Tuning a minibinder against a ParE-like toxin domain

The starting design was a 66-residue minibinder whose strands and loops lay along one part of its target, a ParE-like toxin domain from a bacterial type II toxin-antitoxin system, while its last two helices covered another. All structures and effects on binding here are a model's reasonable guesses, not measurements.

Target: MSEEQNEKKIEVYQTRRFAKALDKLSEALQAIVEDEIDTIVANPTIGEQKRGDLSFLRVHKFQLNNRLTLLGYSWVEDKLELYLLSVGPHENFYQQQKQHRKADLTLIG

Starting binder: SRNFVEIDGEQYFLSKQGIIPVRFLPGDEADADADAADRRLTRRENILLALEYGDEDAVAAALAEQ

Co-folded model of the target and the binder:
């Protein structure tokens, strides 16, 4: 009897706001964000875990159009589940995550 | 989008780790008040929020603005 695969299999979820933010970018900028998503998929703990009322949130940071851009996600290691929550410039980023906190926590397993 | 593809209404992310299904979170609907937050934060407000969550890079970016 063969063993199951030795590969990790990550499941990915996204919010509608994440998808909308990505859809607003040009294809060139989408490709950059998608490369950063792939970086997260390869190493889901790369983003810094936040504290306080946003402790479910990890933030991965990169430059997009010469602007510091933040990708907010949650990683549930026991289930191999990655939740893509938000992406955008650093301005207003944490205010927006606080606004969505309750909904996000309700939806994350 | 190069890495998000849709097949029969299902979305996938093409990763170096393999082809990964991507789903919308069940029950995810925008709050009616979410789009009312169209105000811009001041430089000071951005700095204080970034400090609250320990985001040194965001602090540095906000400090570099004039």
């Amino acid at each position: 009897m063969s063993e199951e695969q030795n590969e990790k299999k990550i499941e990915v979820y996204q919010t509608r706001r994440f998808a909308k933010a990505l859809d607003k970018l040009s294809e060139a900028l989408q490709a950059i964000v998608e490369d950063e998503i792939d970086t997260i998929v390869a190493n889901p703990t790369i983003g810094e875990q936040k504290r306080g009322d946003l402790s479910f949130l990890r933030v991965h940071k990169f430059q997009l159009n010469n602007r510091l851009t933040l990708l907010g996600y949650s990683w549930v290691e026991d289930k191999l589940e990655l939740y893509l929550l938000s992406v955008g410039p650093h301005e207003n980023f944490y205010q927006q995550q606080k606004q969505h906190r309750k909904a996000d926590l309700t939806l994350i397993g | 989008s190069r890495n998000f593809v849709e097949i029969d209404g299902e979305q996938y992310f093409l990763s170096k780790q393999g082809i990964i299904p991507v789903r919308f979170l069940p029950g995810d609907e925008a709050d009616a008040d979410a789009d009312a937050a169209d105000r811009r934060l001041t430089r000071r407000e951005n700095i204080l929020l970034a400090l609250e969550y320990g985001d040194e890079d965001a602090v540095a970016a906000a400090l570099a603005e004039q």

Binder F4 and F13 rested against the target helix bearing E34 and I37, and binder R23 and L25 paired backbones with the target strand around Q14. Further along, binder Y53 sat among target K50, L54, Y94 and K98, and binder D55 and D57 formed salt bridges with target K61. Each trial made substitutions in the best binder so far, called the reference, initially this design.

Adding R39G/E52L in the first trial made no predicted difference to binding. Binder position 39 only grazed target N92 and Q95 either way. Leucine at 52 removed a negative charge near target D53, to no evident benefit, and kept the backbone hydrogen bond to target R51.

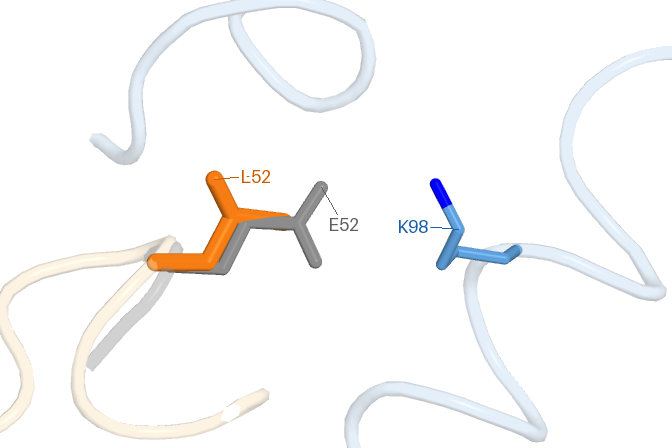
E52L near target K98, with the old side chain gray, the new one orange and target residues blue. Dashes in these pictures mark polar contacts in a single prediction; the text goes by what most predictions agree on, which may be fewer bonds.

Relative to the reference, D28H/E52N gave an equivalent binder in the model. Histidine lost the aspartate's contacts with target T15, R16 and L107, suggesting that these were dispensable here. Asparagine at 52 kept the bond to target R51, which needs only a backbone.

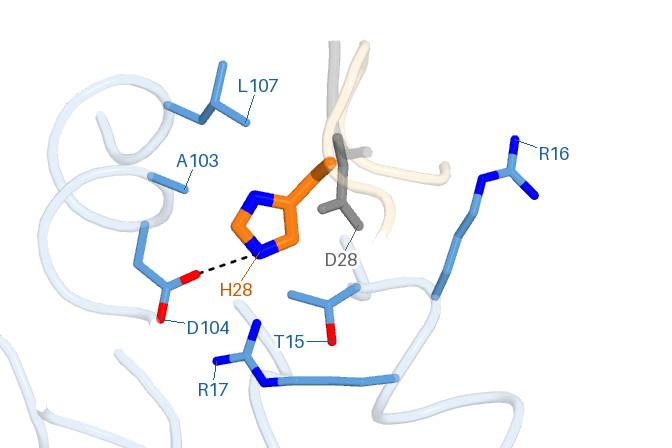
D28H with target T15, R16, R17 and L107.

With R2M/K16R present, the binder's predicted hold was unchanged. Methionine gave up a backbone hydrogen bond to target E34, while arginine added a salt bridge to target D38. A loss and a gain may have cancelled, or both may have mattered little.

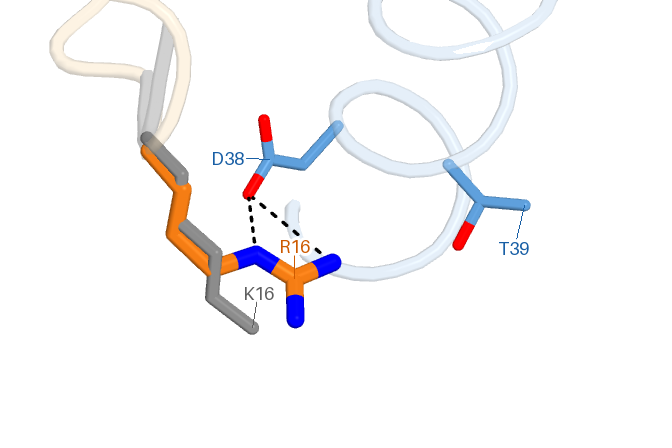
K16R beside target D38 and T39.

When Y53F was made, computed binding stayed put. Removing the hydroxyl cost hydrogen bonds to target D53 and K98, but the ring still lay against target L54, Y94 and K98. Those bonds apparently added little, perhaps because water can satisfy the same groups.

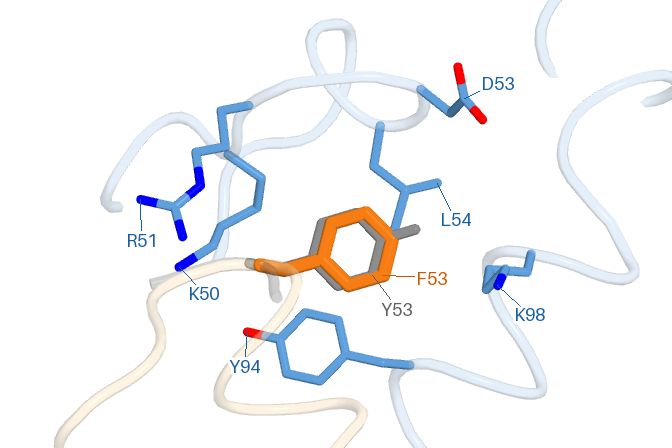
Y53F among target K50, D53, L54, Y94 and K98.

With K16W/L25Q, the binder was expected to grip about as well as before. Tryptophan added a hydrogen bond to target D38. Glutamine lost the backbone pairing with target Q14, but retained leucine's packing and hydrogen-bonded to target Y83 and L107.

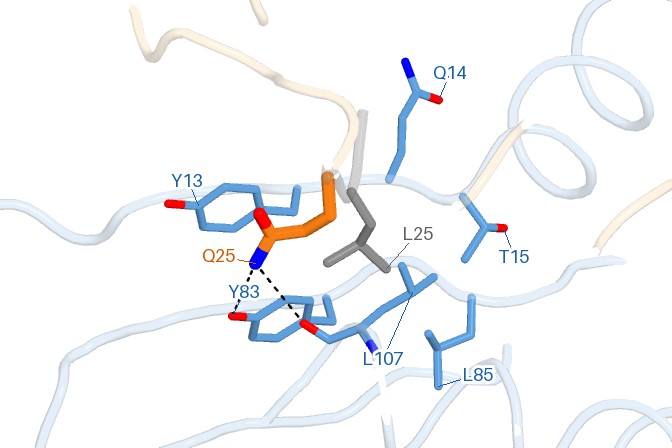
L25Q with target Y13, Q14, Y83 and L107.

The F24W substitution increased predicted affinity, and this design became the reference. Tryptophan touched the same target residues as phenylalanine, Q14, T15, R16 and A19, so its larger ring may simply have covered them better. Nearby, binder D28 gained a salt bridge to target R16, though it left target T15 and L107.

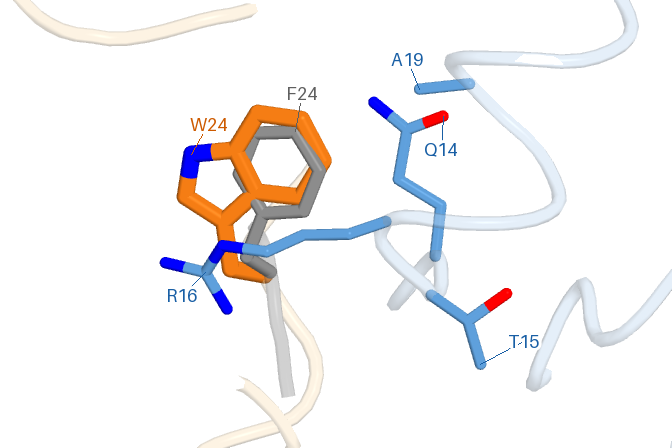
F24W against target Q14, T15, R16 and A19.

Adding L25P/N46E left modelled binding no different. Proline has no backbone NH to donate and lost the pairing with target Q14, but it packed against that residue and target Y13. Glutamate at 46 exchanged a hydrogen bond to the backbone of target N92 for one to target H90.

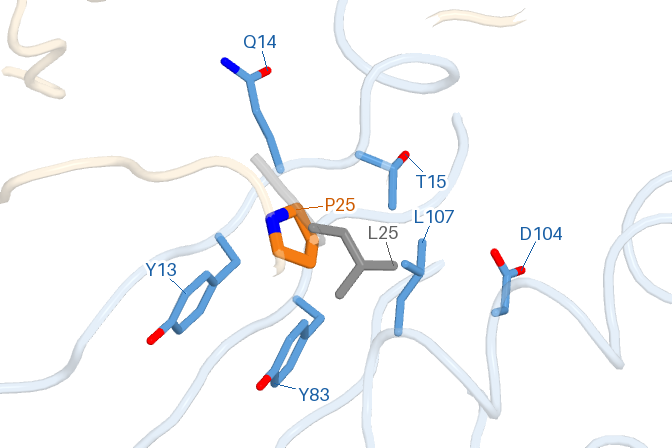
L25P with target Y13, Q14, T15, Y83 and L107.

Compared with the reference, Y53Q/A58V made a better predicted binder, and both substitutions were kept. Glutamine gave up tyrosine's bonds to target D53 and K98 and bonded to the backbone of target R51. Where alanine had scarcely reached the target, valine packed against its L70 and H90. A new polar anchor or the extra hydrophobic bulk could explain the gain, as neither was tested alone.

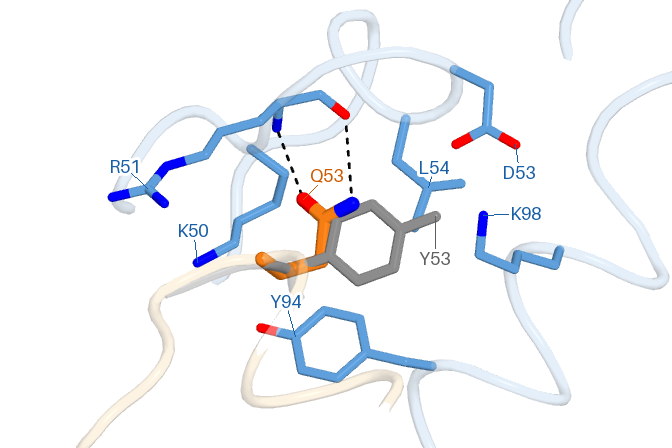
Y53Q among target K50, R51, D53, L54, Y94 and K98.

Once P21V/G54N was present, the predicted hold loosened sharply. Binder position 21 still only brushed target V12, and asparagine added contact with target R51, although binder D28 lost its salt bridge to target R16. The contacts hardly explain so large a drop. Proline and glycine have unusual backbone preferences, so replacing them may have disturbed the binder's shape.

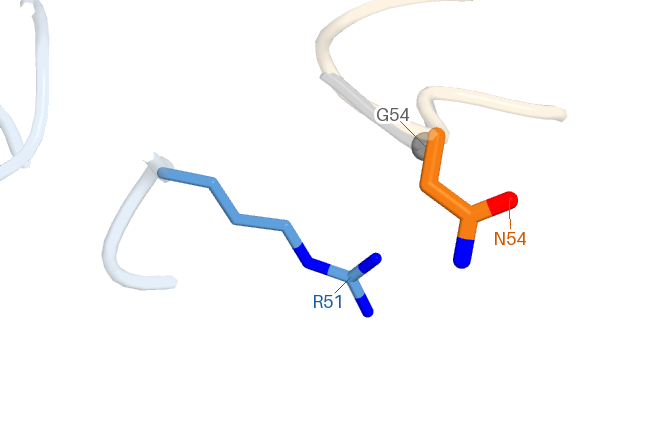
G54N beside target R51.

When L25F/D55Q was made, computed binding fell steeply. Phenylalanine reached further, to target D104 and I108. Glutamine at 55 hydrogen-bonded to target E48, K61 and Y94 but, being neutral, lost the salt bridge to K61. The missing charge or the bulkier ring could have been responsible.

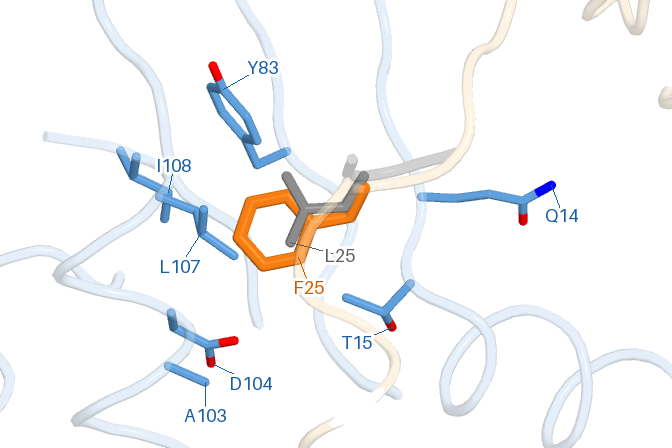
L25F with target Y83, D104, L107 and I108.

With G27L/A62M, the binder gripped worse in the model. Leucine at 27 found no stable partner, and methionine at 62 reached target E91. Meanwhile, binder D28 lost its salt bridge to target R16 and binder A61 left target L68, hinting that the added bulk shifted its neighbours.

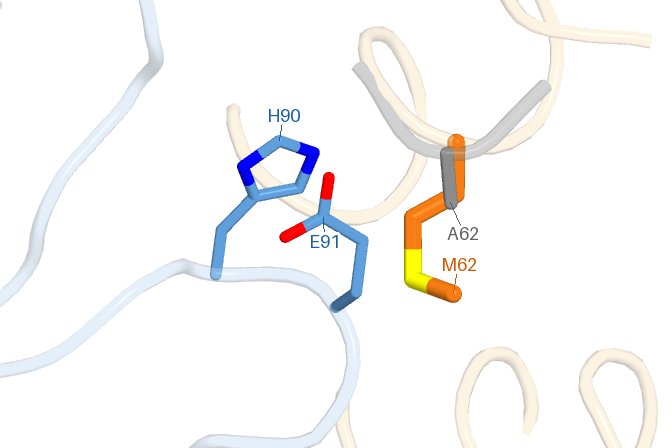
A62M near target H90 and E91.

The L25P/D31W change raised predicted affinity and gave a new reference. Proline again traded backbone pairing for broader packing along target Y13 to T15. At 31, aspartate's salt bridge to target R17 and hydrogen bond to target H100 gave way to a tryptophan lying against target K102, A103 and L107, a largely nonpolar patch suited to a flat ring. L25P had brought no gain alongside N46E, which points toward the tryptophan without proving it.

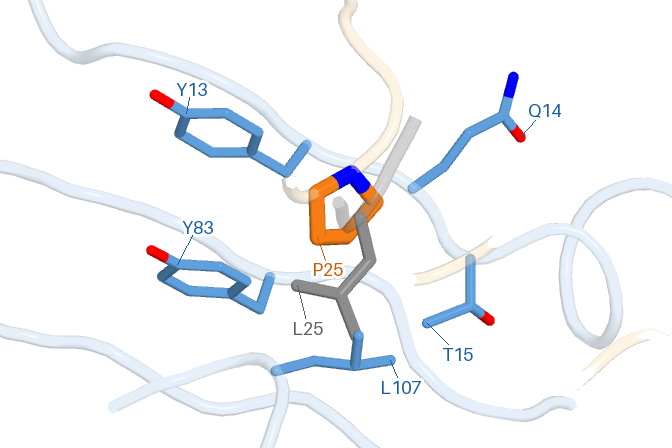
L25P against target Y13, Q14, T15, Y83 and L107.

Adding N46E alone made no difference to predicted binding. Glutamate gained a hydrogen bond to target H90 but sat beside the like-charged target E91, and binder L49 and A50 lost contact with target Y94. These effects may have balanced.

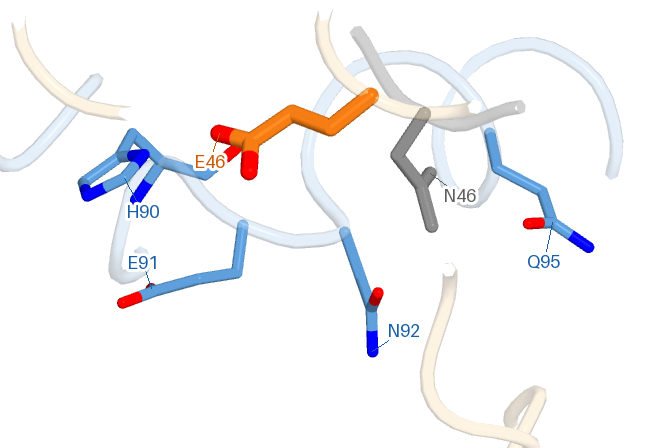
N46E near target H90, E91, N92 and Q95.

Relative to the reference, Q17L/N46E was computed to be an equivalent binder. Leucine touched target V41 and A42 just as glutamine had, so a greasier side chain found nothing new. Glutamate again bonded to target H90.

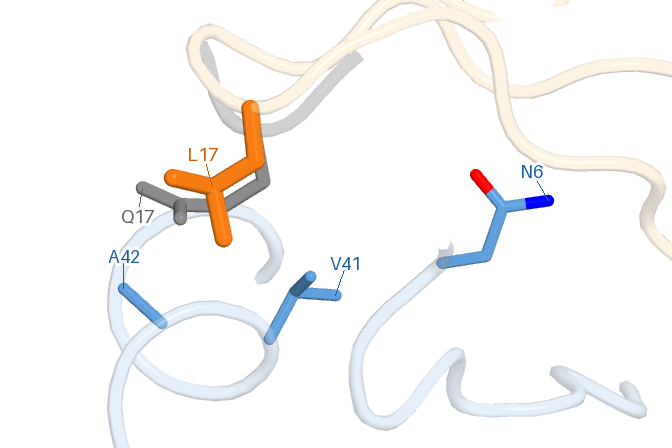
Q17L beside target N6, V41 and A42.

With K16R/N46E present, the modelled hold stayed level. Arginine formed a salt bridge with target D38 and glutamate its usual bond to target H90, showing that added polar contacts need not improve a design.

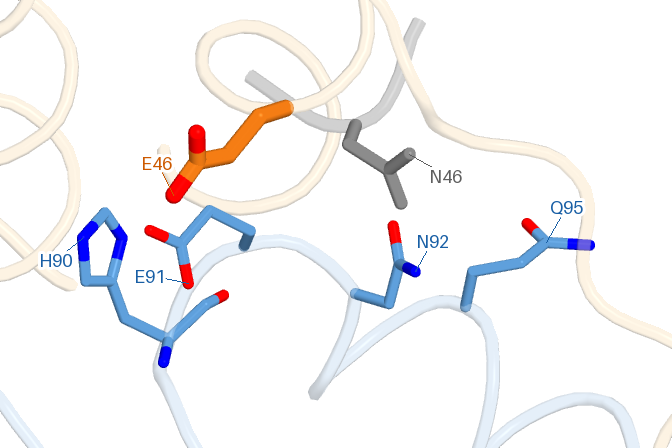
N46E with target H90, E91, N92 and Q95.

When V22Y/L41I was made, predicted binding dropped a long way. Tyrosine reached target L84 and hydrogen-bonded to target Q14, while isoleucine lost leucine's backbone bond to target Q95. Binder R2 and N3 also lost their backbone bonds to target E34, suggesting a wider disturbance of the fit.

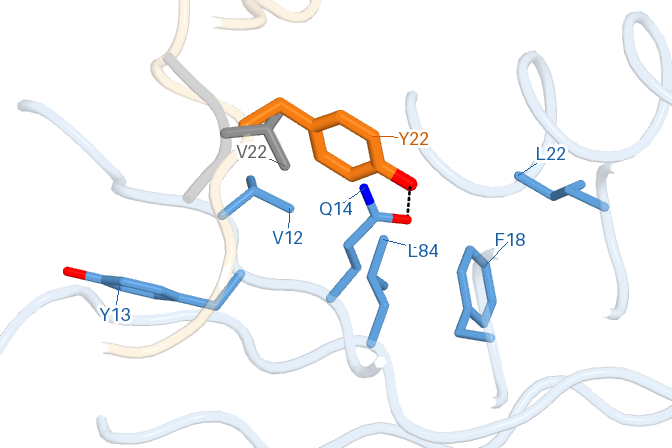
V22Y with target V12, Q14, F18, L22 and L84.

With V22I/L41Q, the binder was expected to grip far worse. Isoleucine kept valine's contacts with target V12 and Q14, but glutamine at 41 lost steady contact with the target altogether. As in the previous trial, binder R39 lost its bond to target Q95. Both trials enlarged residue 22 and replaced L41, so either could be the sensitive position.

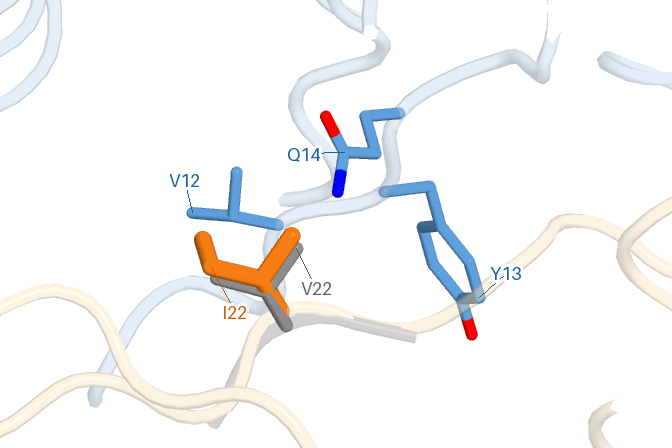
V22I against target V12, Y13 and Q14.

On its own, K16R did not alter predicted affinity. Arginine kept lysine's packing and backbone bond with target D38, this time without a salt bridge. The anchor here seemed to depend little on the side chain.

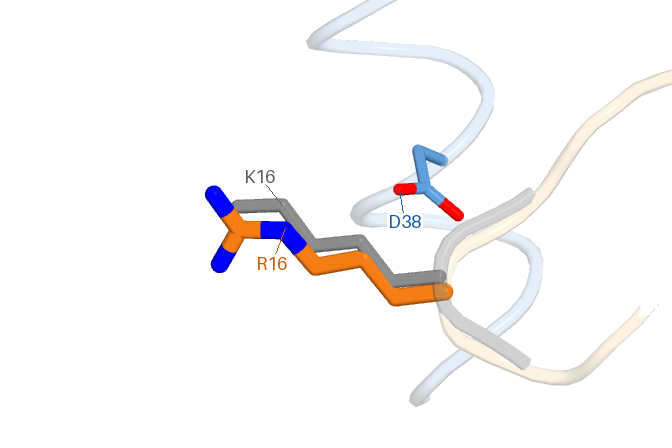
K16R beside target D38.

Adding P25S made computed binding much weaker. Serine restored the backbone pairing with target Q14 but lost packing against target Y13, Q14, T15 and Y83, keeping only L107. Since leucine, glutamine and proline had all been tolerated, filling this site apparently mattered more than making the backbone bond.

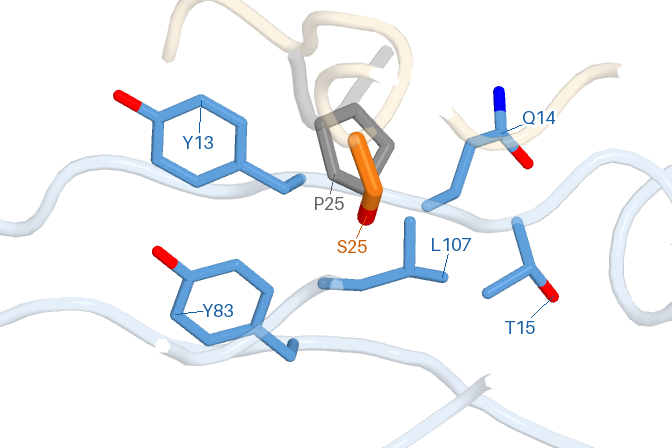
P25S with target Y13, Q14, T15, Y83 and L107.

The best design overall carried F24W, L25P, D31W, Y53Q and A58V, and was predicted to bind far better than the start, with a confidently modelled interface.

Final binder: SRNFVEIDGEQYFLSKQGIIPVRWPPGDEAWADADAADRRLTRRENILLALEQGDEDVVAAALAEQ

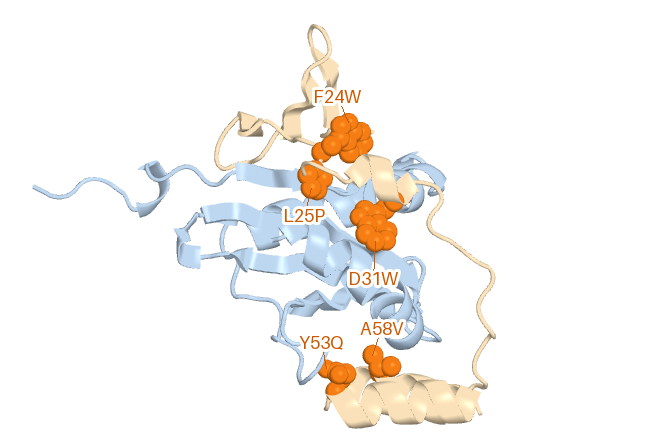
The final complex, with the target pale blue, the binder pale orange and the changed side chains as orange spheres.

The predictions favor a binder that covers this target's surfaces with well-fitted side chains. The clearest preferences are tryptophan at binder 24, over target Q14 to A19, and a residue at 25 that fills the space by target Y13 and Y83, as proline does and serine does not. With support only from paired substitutions, they also favor tryptophan at 31 against target A103 and L107, glutamine at 53 by target R51, and valine at 58 against target L70 and H90. Binder F4 and F13, never varied, supply aromatic packing around target E34 and I37.

Paired losses argue for keeping binder P21, G27 and G54, small residues at 22 and 62, leucine at 41, and an acid at 55 facing target K61. Extra hydrogen bonds or salt bridges from binder 16 and 46 offer little predicted benefit. The changes to avoid are those that empty a packed site, and probably those that force bulk into the binder's loops.